Side-chain swaps in a nanobody directed at a Moritella STAS domain

The surface covered by the nanobody ran along the target's extended N-terminal segment and onto a neighbouring helix, with a nearby strand and loop and the C-terminus at its edge. The target was a STAS domain-containing protein from Moritella, and the binder was a single antibody domain (VHH) of 125 residues.

Target sequence: MEQSPITMELGEKIDITAIATLKTTLAQLPINAEPQLLDASHVTHIDSASCQLFYAYAQHLAIHNTTLVFLSPSDKFMAVVKALGFDTDFNYASM

Starting binder: QVQLVETGGGLVQAGGSLRLSCAASGRTVSALAMAWFRQAPGTEREFVALILRRGYTNYADSVKGRFVISRDNDKNMAYLQMNSLKSEDTAIYYCGASDGKGGFVSYLPETYDYWGQGTQVTVSS

The two are predicted to dock like this:
């Protein structure tokens, strides 16, 4: 079994100031049968706009029969995602 | 502020090997996500390889199996070992880095905040 490579490493602060670049980058990622793996282990701040963008991307991937997976999400990442109501909309894994 | 200086470029015959070095200052390389990009005349800067802060690596399909990215925390260096070189590998090679304080890093050059000046690699047939 081949392990999918990490697609992206999220920085400490993911908020509206990074949204345009994040949207452009996600749109350019190849979509194949393998999951899109995003390392969320360093995140200390994420806002609602960023969560909404990730949700839209996850739905886009689902149309193409693949998934978005947050790797080793930090406690801060999970606390915000849960508080905003997105926690059951995303997939998570440890690495 | 992070400063990056590439060395190790040069002229090499097809099938040969080179190791590029990227000396970092201002920050330890273990706290940086780092990548190598390259640019041939008339083209855009192309992703080659990355190494994330937790040590995970990824490669462009065109170099996978031939190139190896690594880092040495003691010397505060990142490296690109280039084997089985082809004429298509001729380019200026750039080292890029992000300290991860904001945004993200991927295989797009605009996701990296710091850049070296580049080092020329020329592969002759």

Residues were numbered sequentially along each chain, without an antibody numbering scheme. Target residues are identified as such, and all others belong to the binder. Each mutant was made from the best design up to that point, called the current lead, and compared with it. All structures and effects reported here were predicted by a structural model, and none was verified by measurement.

(1) The p.Arg54Ser + p.Ser106Leu mutant looked, in the model, like a far worse binder than the starting design. Arg54 in CDR2 had formed a salt bridge with target Asp39 and hydrogen bonds to target Ser41 and the Met95 backbone, while Ser106 in CDR3 had only grazed target Thr7 and Thr25. The mutant could not be placed reliably on the target, and the two swaps could not be judged separately.

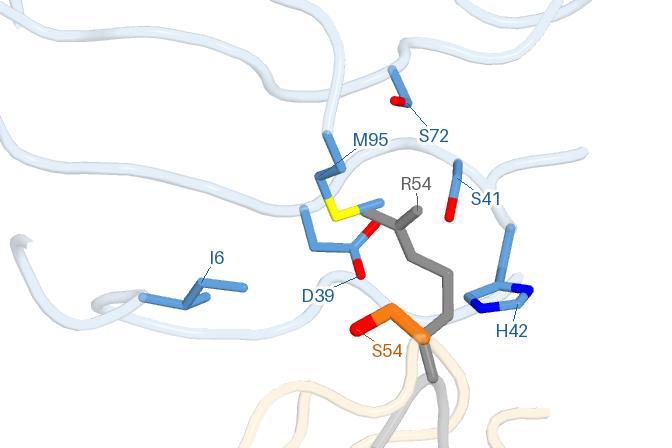
The p.Arg54Ser swap near target Asp39, Ser41, His42 and Met95, with the old side chain in gray, the new one in orange and target residues in blue. Throughout, dashed lines are the polar contacts of just the one model drawn; the discussion ignores those that don't recur across predictions.

(2) The p.Ala33Val mutant was expected to bind much less avidly than the current lead. Ala33 in CDR1 had made only slight contact with target Glu9, yet valine left no dependable binding pose. A branched side chain may have crowded the neighbouring binder loops, although the contacts did not establish a cause.

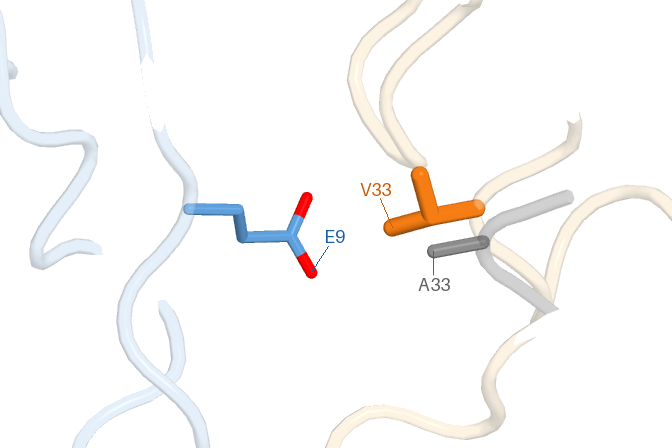
The p.Ala33Val swap with target Glu9.

(3) The p.Gly102Glu swap rendered the binder more potent in predicted binding. Gly102 in CDR3 had scarcely reached target Gly11, Glu12 and Lys13, whereas glutamate lay against that lysine. Opposite charges plausibly helped, though no salt bridge appeared. Elsewhere, Arg54 lost its salt bridge to target Asp39, and both it and Tyr56 lost hydrogen bonds to the target's Met95 backbone. This mutant became the current lead.

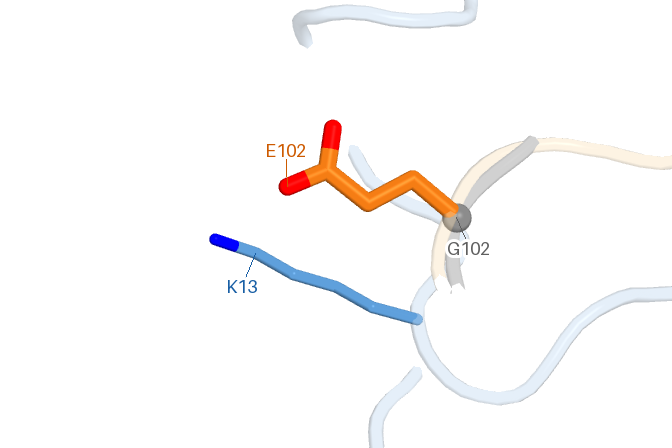
The p.Gly102Glu swap with target Lys13.

(4) Following p.Tyr56Ile, the binder was predicted to bind more weakly. Tyr56 in CDR2 had rested on target Ile6 and Met95, while isoleucine met target Thr7 and Met95. Arg54 regained its salt bridge to target Asp39, but this evidently did not compensate. The broad aromatic ring probably covered this nonpolar patch better than a shorter, branched group.

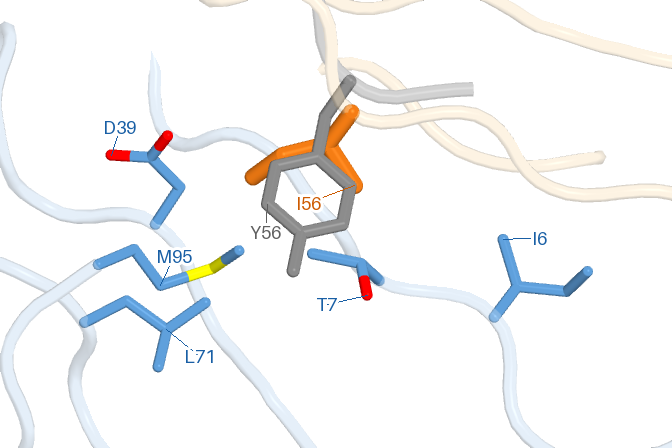
The p.Tyr56Ile swap with target Ile6, Thr7 and Met95.

(5) Where p.Gly100Tyr was made, computed affinity fell sharply. Gly100 in CDR3 had been hydrogen-bonded to target Glu12, backbone to backbone, and the tyrosine mutant adopted no credible pose. With the main chains so close, there may have been little room for a ring, or the loop may have needed glycine's conformational freedom.

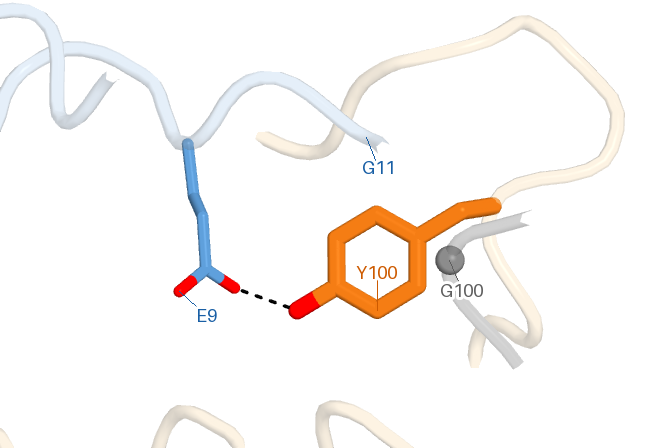
The p.Gly100Tyr swap with target Glu9 and Gly11.

(6) For p.Arg54Met, predicted binding was about steady. Arginine had hydrogen-bonded to target Ser41 and leaned on target His42 and Met95, whereas methionine merely brushed target Ile6, Asp39 and Met95. Tyr56 shifted from target Met95 toward Pro5 and bonded to the target's Ile6 backbone. The arginine contacts therefore seemed replaceable, but the current lead was retained.

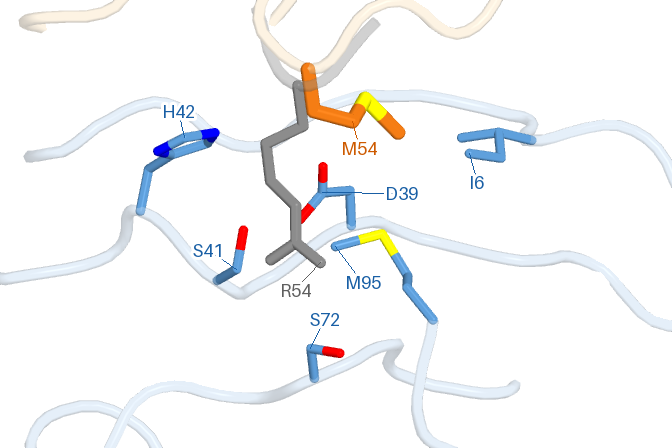
The p.Arg54Met swap with target Ile6, Asp39, Ser41, His42 and Met95.

(7) The p.Gly103Arg + p.Thr111Val mutant appeared in the model to be a much poorer binder than the current lead, and its position on the target was uncertain. Within CDR3, Gly103 had paired with the backbone of target Gly11 and Lys13, and Thr111 had lightly touched target Thr25. A long arginine could have disrupted that close pairing, but neither swap was tested alone.

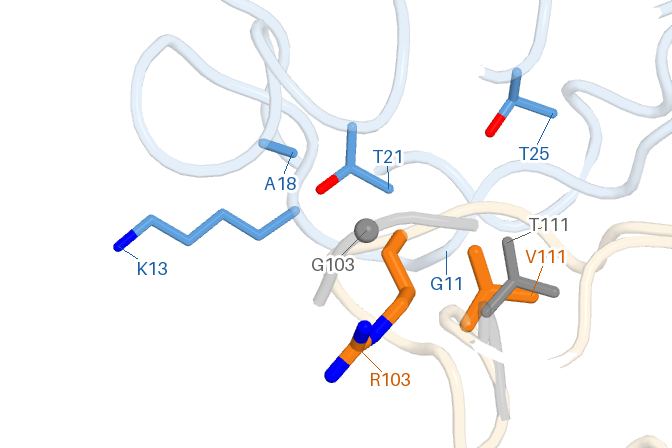
The p.Gly103Arg + p.Thr111Val mutant laid onto the earlier design's pose, with target Gly11, Lys13, Thr21 and Thr25.

(8) The p.Val105Ser + p.Ser106Asn mutant was expected to bind less avidly than the current lead. Ser105 in CDR3 kept the backbone hydrogen bond to target Glu9 but lost valine's packing against it. Asn106 exchanged a hydrogen bond to the target's Thr7 backbone for contact with target Met8. Tyr107 and Leu108 also withdrew from target Pro30 and Gln28, respectively. Either swap could have loosened this part of the loop.

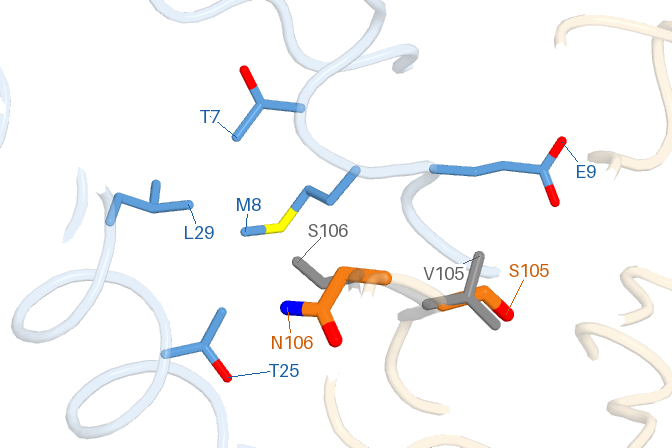
The p.Val105Ser + p.Ser106Asn swaps with target Thr7, Met8 and Glu9.

(9) The p.Arg54Glu swap left the binder neither more nor less potent in predicted binding. Glutamate gave up arginine's contacts with target Ser41 and Met95 and hydrogen-bonded to target His42. Tyr56 and Tyr107 gained bonds to the target's Ile6 backbone, while Arg53 lost one to target Glu9. Tolerance of a charge reversal suggested that position 54 did not require a positive charge. The current lead was unchanged.

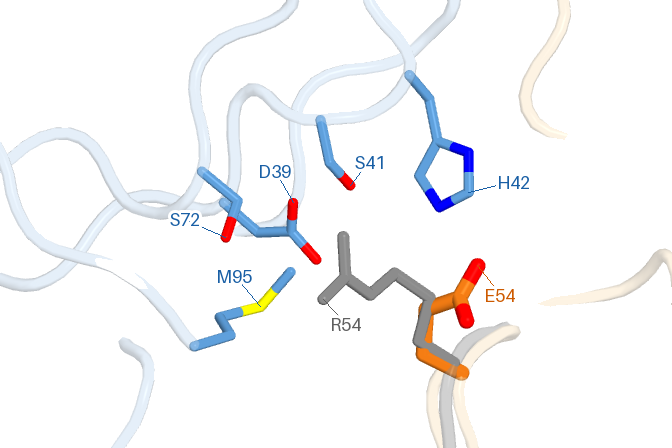
The p.Arg54Glu swap with target Asp39, Ser41, His42 and Met95.

(10) Following p.Asn58Leu, modelled binding was far weaker, and no trustworthy complex emerged. Asn58 in CDR2 had lain against target Pro5 and hydrogen-bonded to the target's Ile6 backbone. Leucine is similar in size but has no polar side-chain atoms, so the loss of that bond was a likely cause.

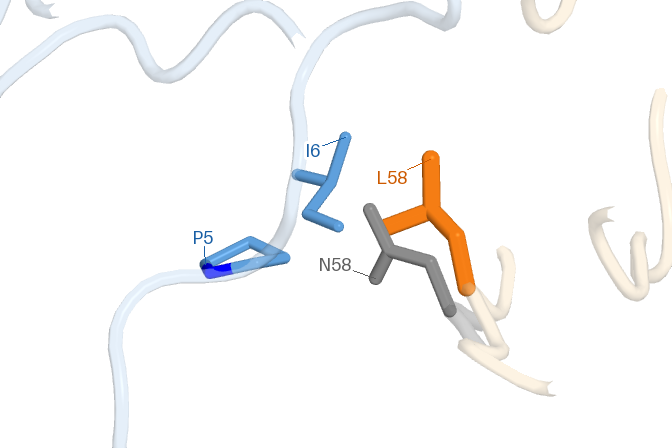
The p.Asn58Leu swap with target Pro5 and Ile6.

(11) Where p.Leu52Phe was made, predicted affinity climbed. Leu52 in CDR2 had contacted target Ile6 and Glu9, and phenylalanine kept both while reaching target Met8, presumably filling the space more completely. Thr57 gained a backbone pairing with target Ser4. Arg54 bonded through its backbone to target Glu9 and recovered the salt bridge to target Asp39, although Arg53 lost its bridge to that glutamate. This mutant became the current lead.

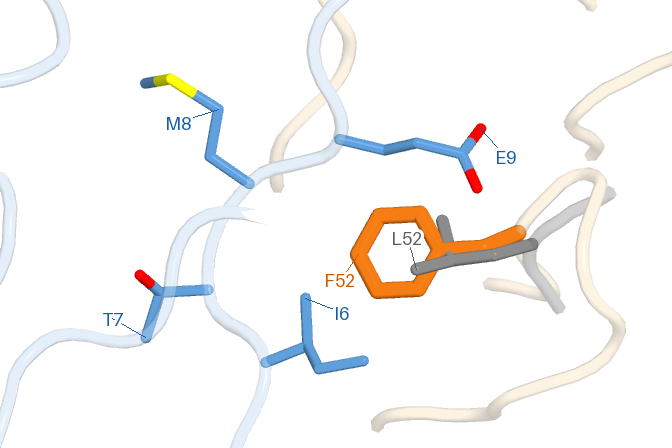
The p.Leu52Phe swap with target Ile6, Met8 and Glu9.

(12) For p.Tyr56Val, predicted binding was lower. Tyrosine had spanned target Ile6 and Met95, but valine reached only the isoleucine. Arg54 moved onto target Met95 and lost its packing on target Ser41 and His42, along with its backbone bond to target Glu9. As with isoleucine, a smaller side chain seemed an inadequate substitute for the ring.

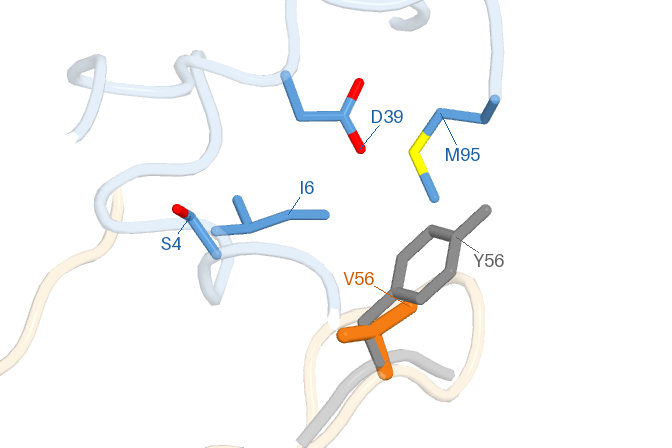
The p.Tyr56Val swap with target Ser4, Ile6 and Met95.

(13) The p.Ser106Asn mutant looked like neither a better nor a worse binder in the model, and the current lead stood. Asparagine again traded the hydrogen bond to the target's Thr7 backbone for packing on target Met8, apparently an even exchange. This pointed to p.Val105Ser as the costlier swap in mutant 8, though the two mutants had different parents.

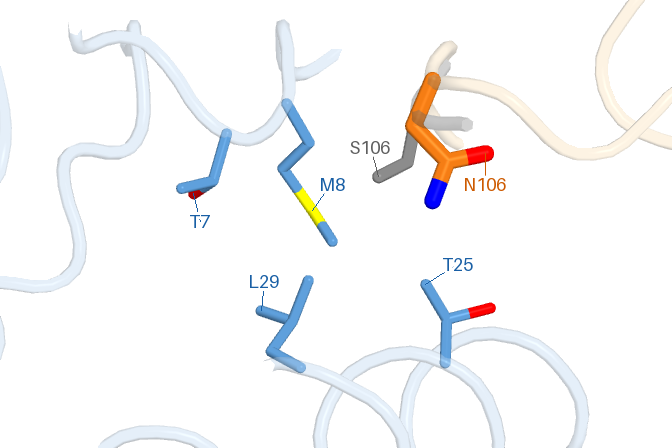
The p.Ser106Asn swap with target Thr7 and Met8.

(14) The p.Val105Lys mutant was expected to bind far less avidly than the current lead. Val105 had both packed against target Glu9 and paired with its backbone. Despite that nearby acid, lysine yielded no reliable pose. The position probably suited a compact, nonpolar residue that favors an extended backbone, which would also fit the result for mutant 8.

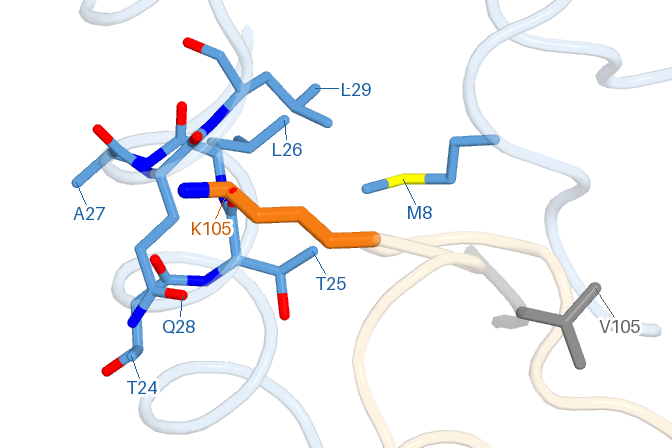
The p.Val105Lys mutant laid onto the earlier design's pose, with target Met8, Thr25, Gln28 and Leu29.

(15) The p.Thr57Val swap rendered the binder about as potent as before in predicted binding. Valine preserved this CDR2 position's backbone pairing with target Ser4 and added contact with target Met1. Tyr59 lost its own contact with that methionine, and Asn58 lost a bond to the target's Ser4 backbone. The threonine hydroxyl seemed dispensable here, but the swap was not carried forward.

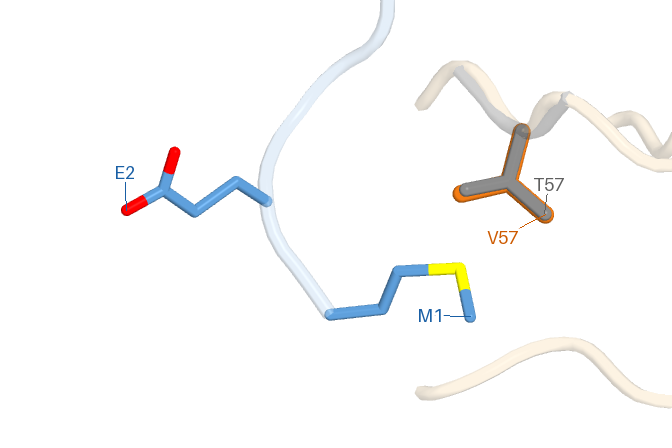
The p.Thr57Val swap with target Met1 and Glu2.

(16) Following p.Tyr59Phe + p.Leu108Tyr, the binder was predicted to bind far more strongly. Phe59 in CDR2 kept the backbone hydrogen bond to target Gln3 but no longer touched target Met1. Tyr108 in CDR3 retained leucine's packing on target Thr25 and Gln28 and added a hydrogen bond to the latter's backbone, a bond that Tyr107 lost. Thr57 gained a bond to the target's Glu2 backbone, and Tyr107 met target Thr7. A ring with a polar tip plausibly suited the helix end, but neither swap could be credited alone. Both entered the current lead.

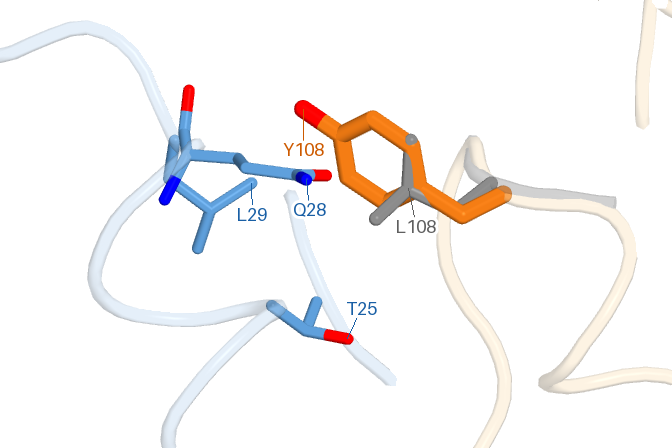
The p.Leu108Tyr swap with target Thr25, Gln28 and Leu29.

(17) Where p.Tyr56Ile was made in this newer lead, computed affinity slipped. Isoleucine held on to target Ile6 and Met95 but missed target Ser4, which tyrosine had also covered. As in mutant 12, Arg54 lost its packing on target Ser41 and His42 and its backbone bond to target Glu9. The ring may thus have helped to position its neighbour as well.

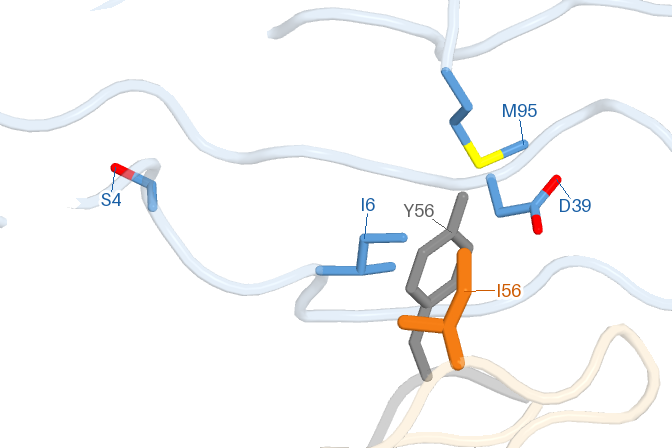
The p.Tyr56Ile swap with target Ser4, Ile6 and Met95.

(18) For p.Gly100Asp + p.Tyr108Glu, predicted binding was much lower. Asp100 kept the backbone pairing with target Glu12 and touched target Gly11, but brought a negative charge close to target Glu9. Glu108 still met target Thr25 but lost both the packing and the hydrogen bond at target Gln28. Charge repulsion and reduced coverage of the helix could each have contributed.

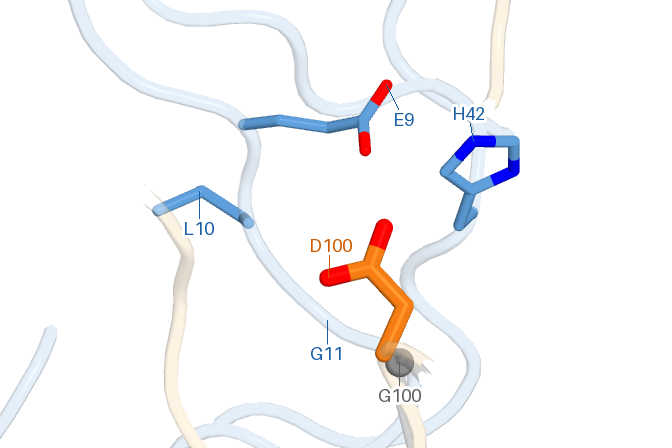
The p.Gly100Asp swap with target Glu9 and Gly11.

(19) The p.Phe104Leu mutant looked like a far worse binder than the current lead in the model. Phe104 in CDR3 had sat among target Met8, Leu10, Thr21, Leu22 and Thr25, between the N-terminal segment and the helix. Leucine fell short of target Thr21, while Tyr107 and Tyr108 lost their packing on target Thr7 and Thr25, respectively. This largely nonpolar pocket apparently needed the full ring to seat the loop.

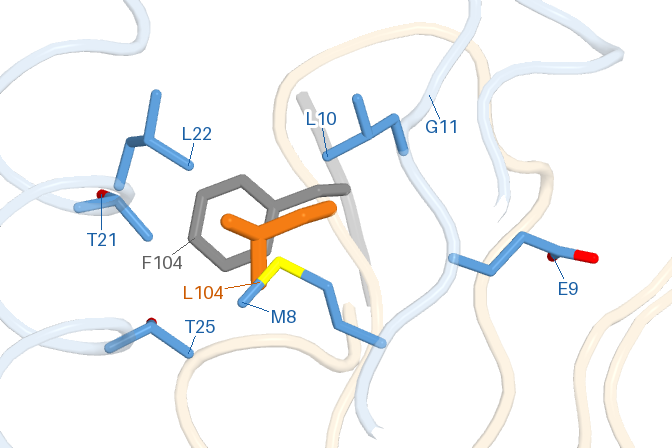
The p.Phe104Leu swap with target Met8, Leu10, Thr21, Leu22 and Thr25.

The best design overall was mutant 16, which carried p.Leu52Phe + p.Tyr59Phe + p.Gly102Glu + p.Leu108Tyr. Its interface was modelled with confidence, and it was predicted to bind far better than the starting design.

Final binder: QVQLVETGGGLVQAGGSLRLSCAASGRTVSALAMAWFRQAPGTEREFVALIFRRGYTNFADSVKGRFVISRDNDKNMAYLQMNSLKSEDTAIYYCGASDGKEGFVSYYPETYDYWGQGTQVTVSS

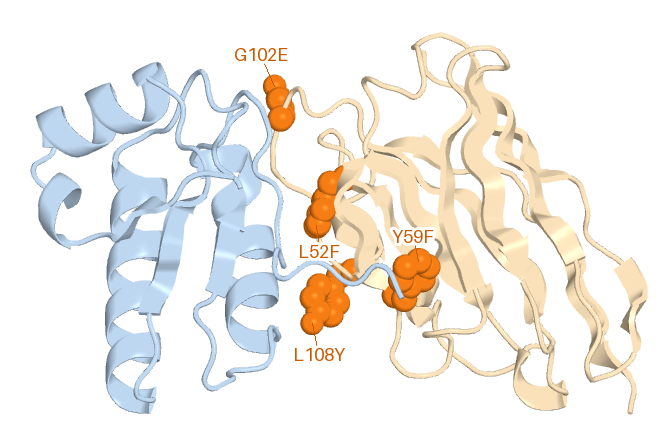
The whole final complex, with the target in pale blue, the binder in pale orange and the side chains that differ from the start as orange spheres.

Taken together, the predictions favored a binder that followed the target's N-terminal backbone with hydrogen bonds and covered the adjoining nonpolar patches with aromatic rings. CDR2 residues 57 to 59 bonded along target Glu2 to Ile6, with a polar side chain preferred at Asn58. CDR3 continued along target Thr7 to Lys13, where the model favored keeping Gly100 and a compact Val105 and, less certainly, Gly103.

Rings were preferred at Phe104 in the pocket beside the helix, at Phe52 against target Ile6, Met8 and Glu9, and at Tyr56 across target Ile6 and Met95. Glutamate at position 102 suited target Lys13. Tyr108 at the helix end and Phe59 were supported only as a pair. Positions 54, 57 and 106 accepted some swaps without predicted gain.

The predictions argued against shrinking the rings at 56 and 104, removing the polar group at 58, enlarging Ala33 or Gly100, and placing lysine at 105. On the evidence of paired swaps alone, they also discouraged arginine at 103 and acidic residues at 100 and 108.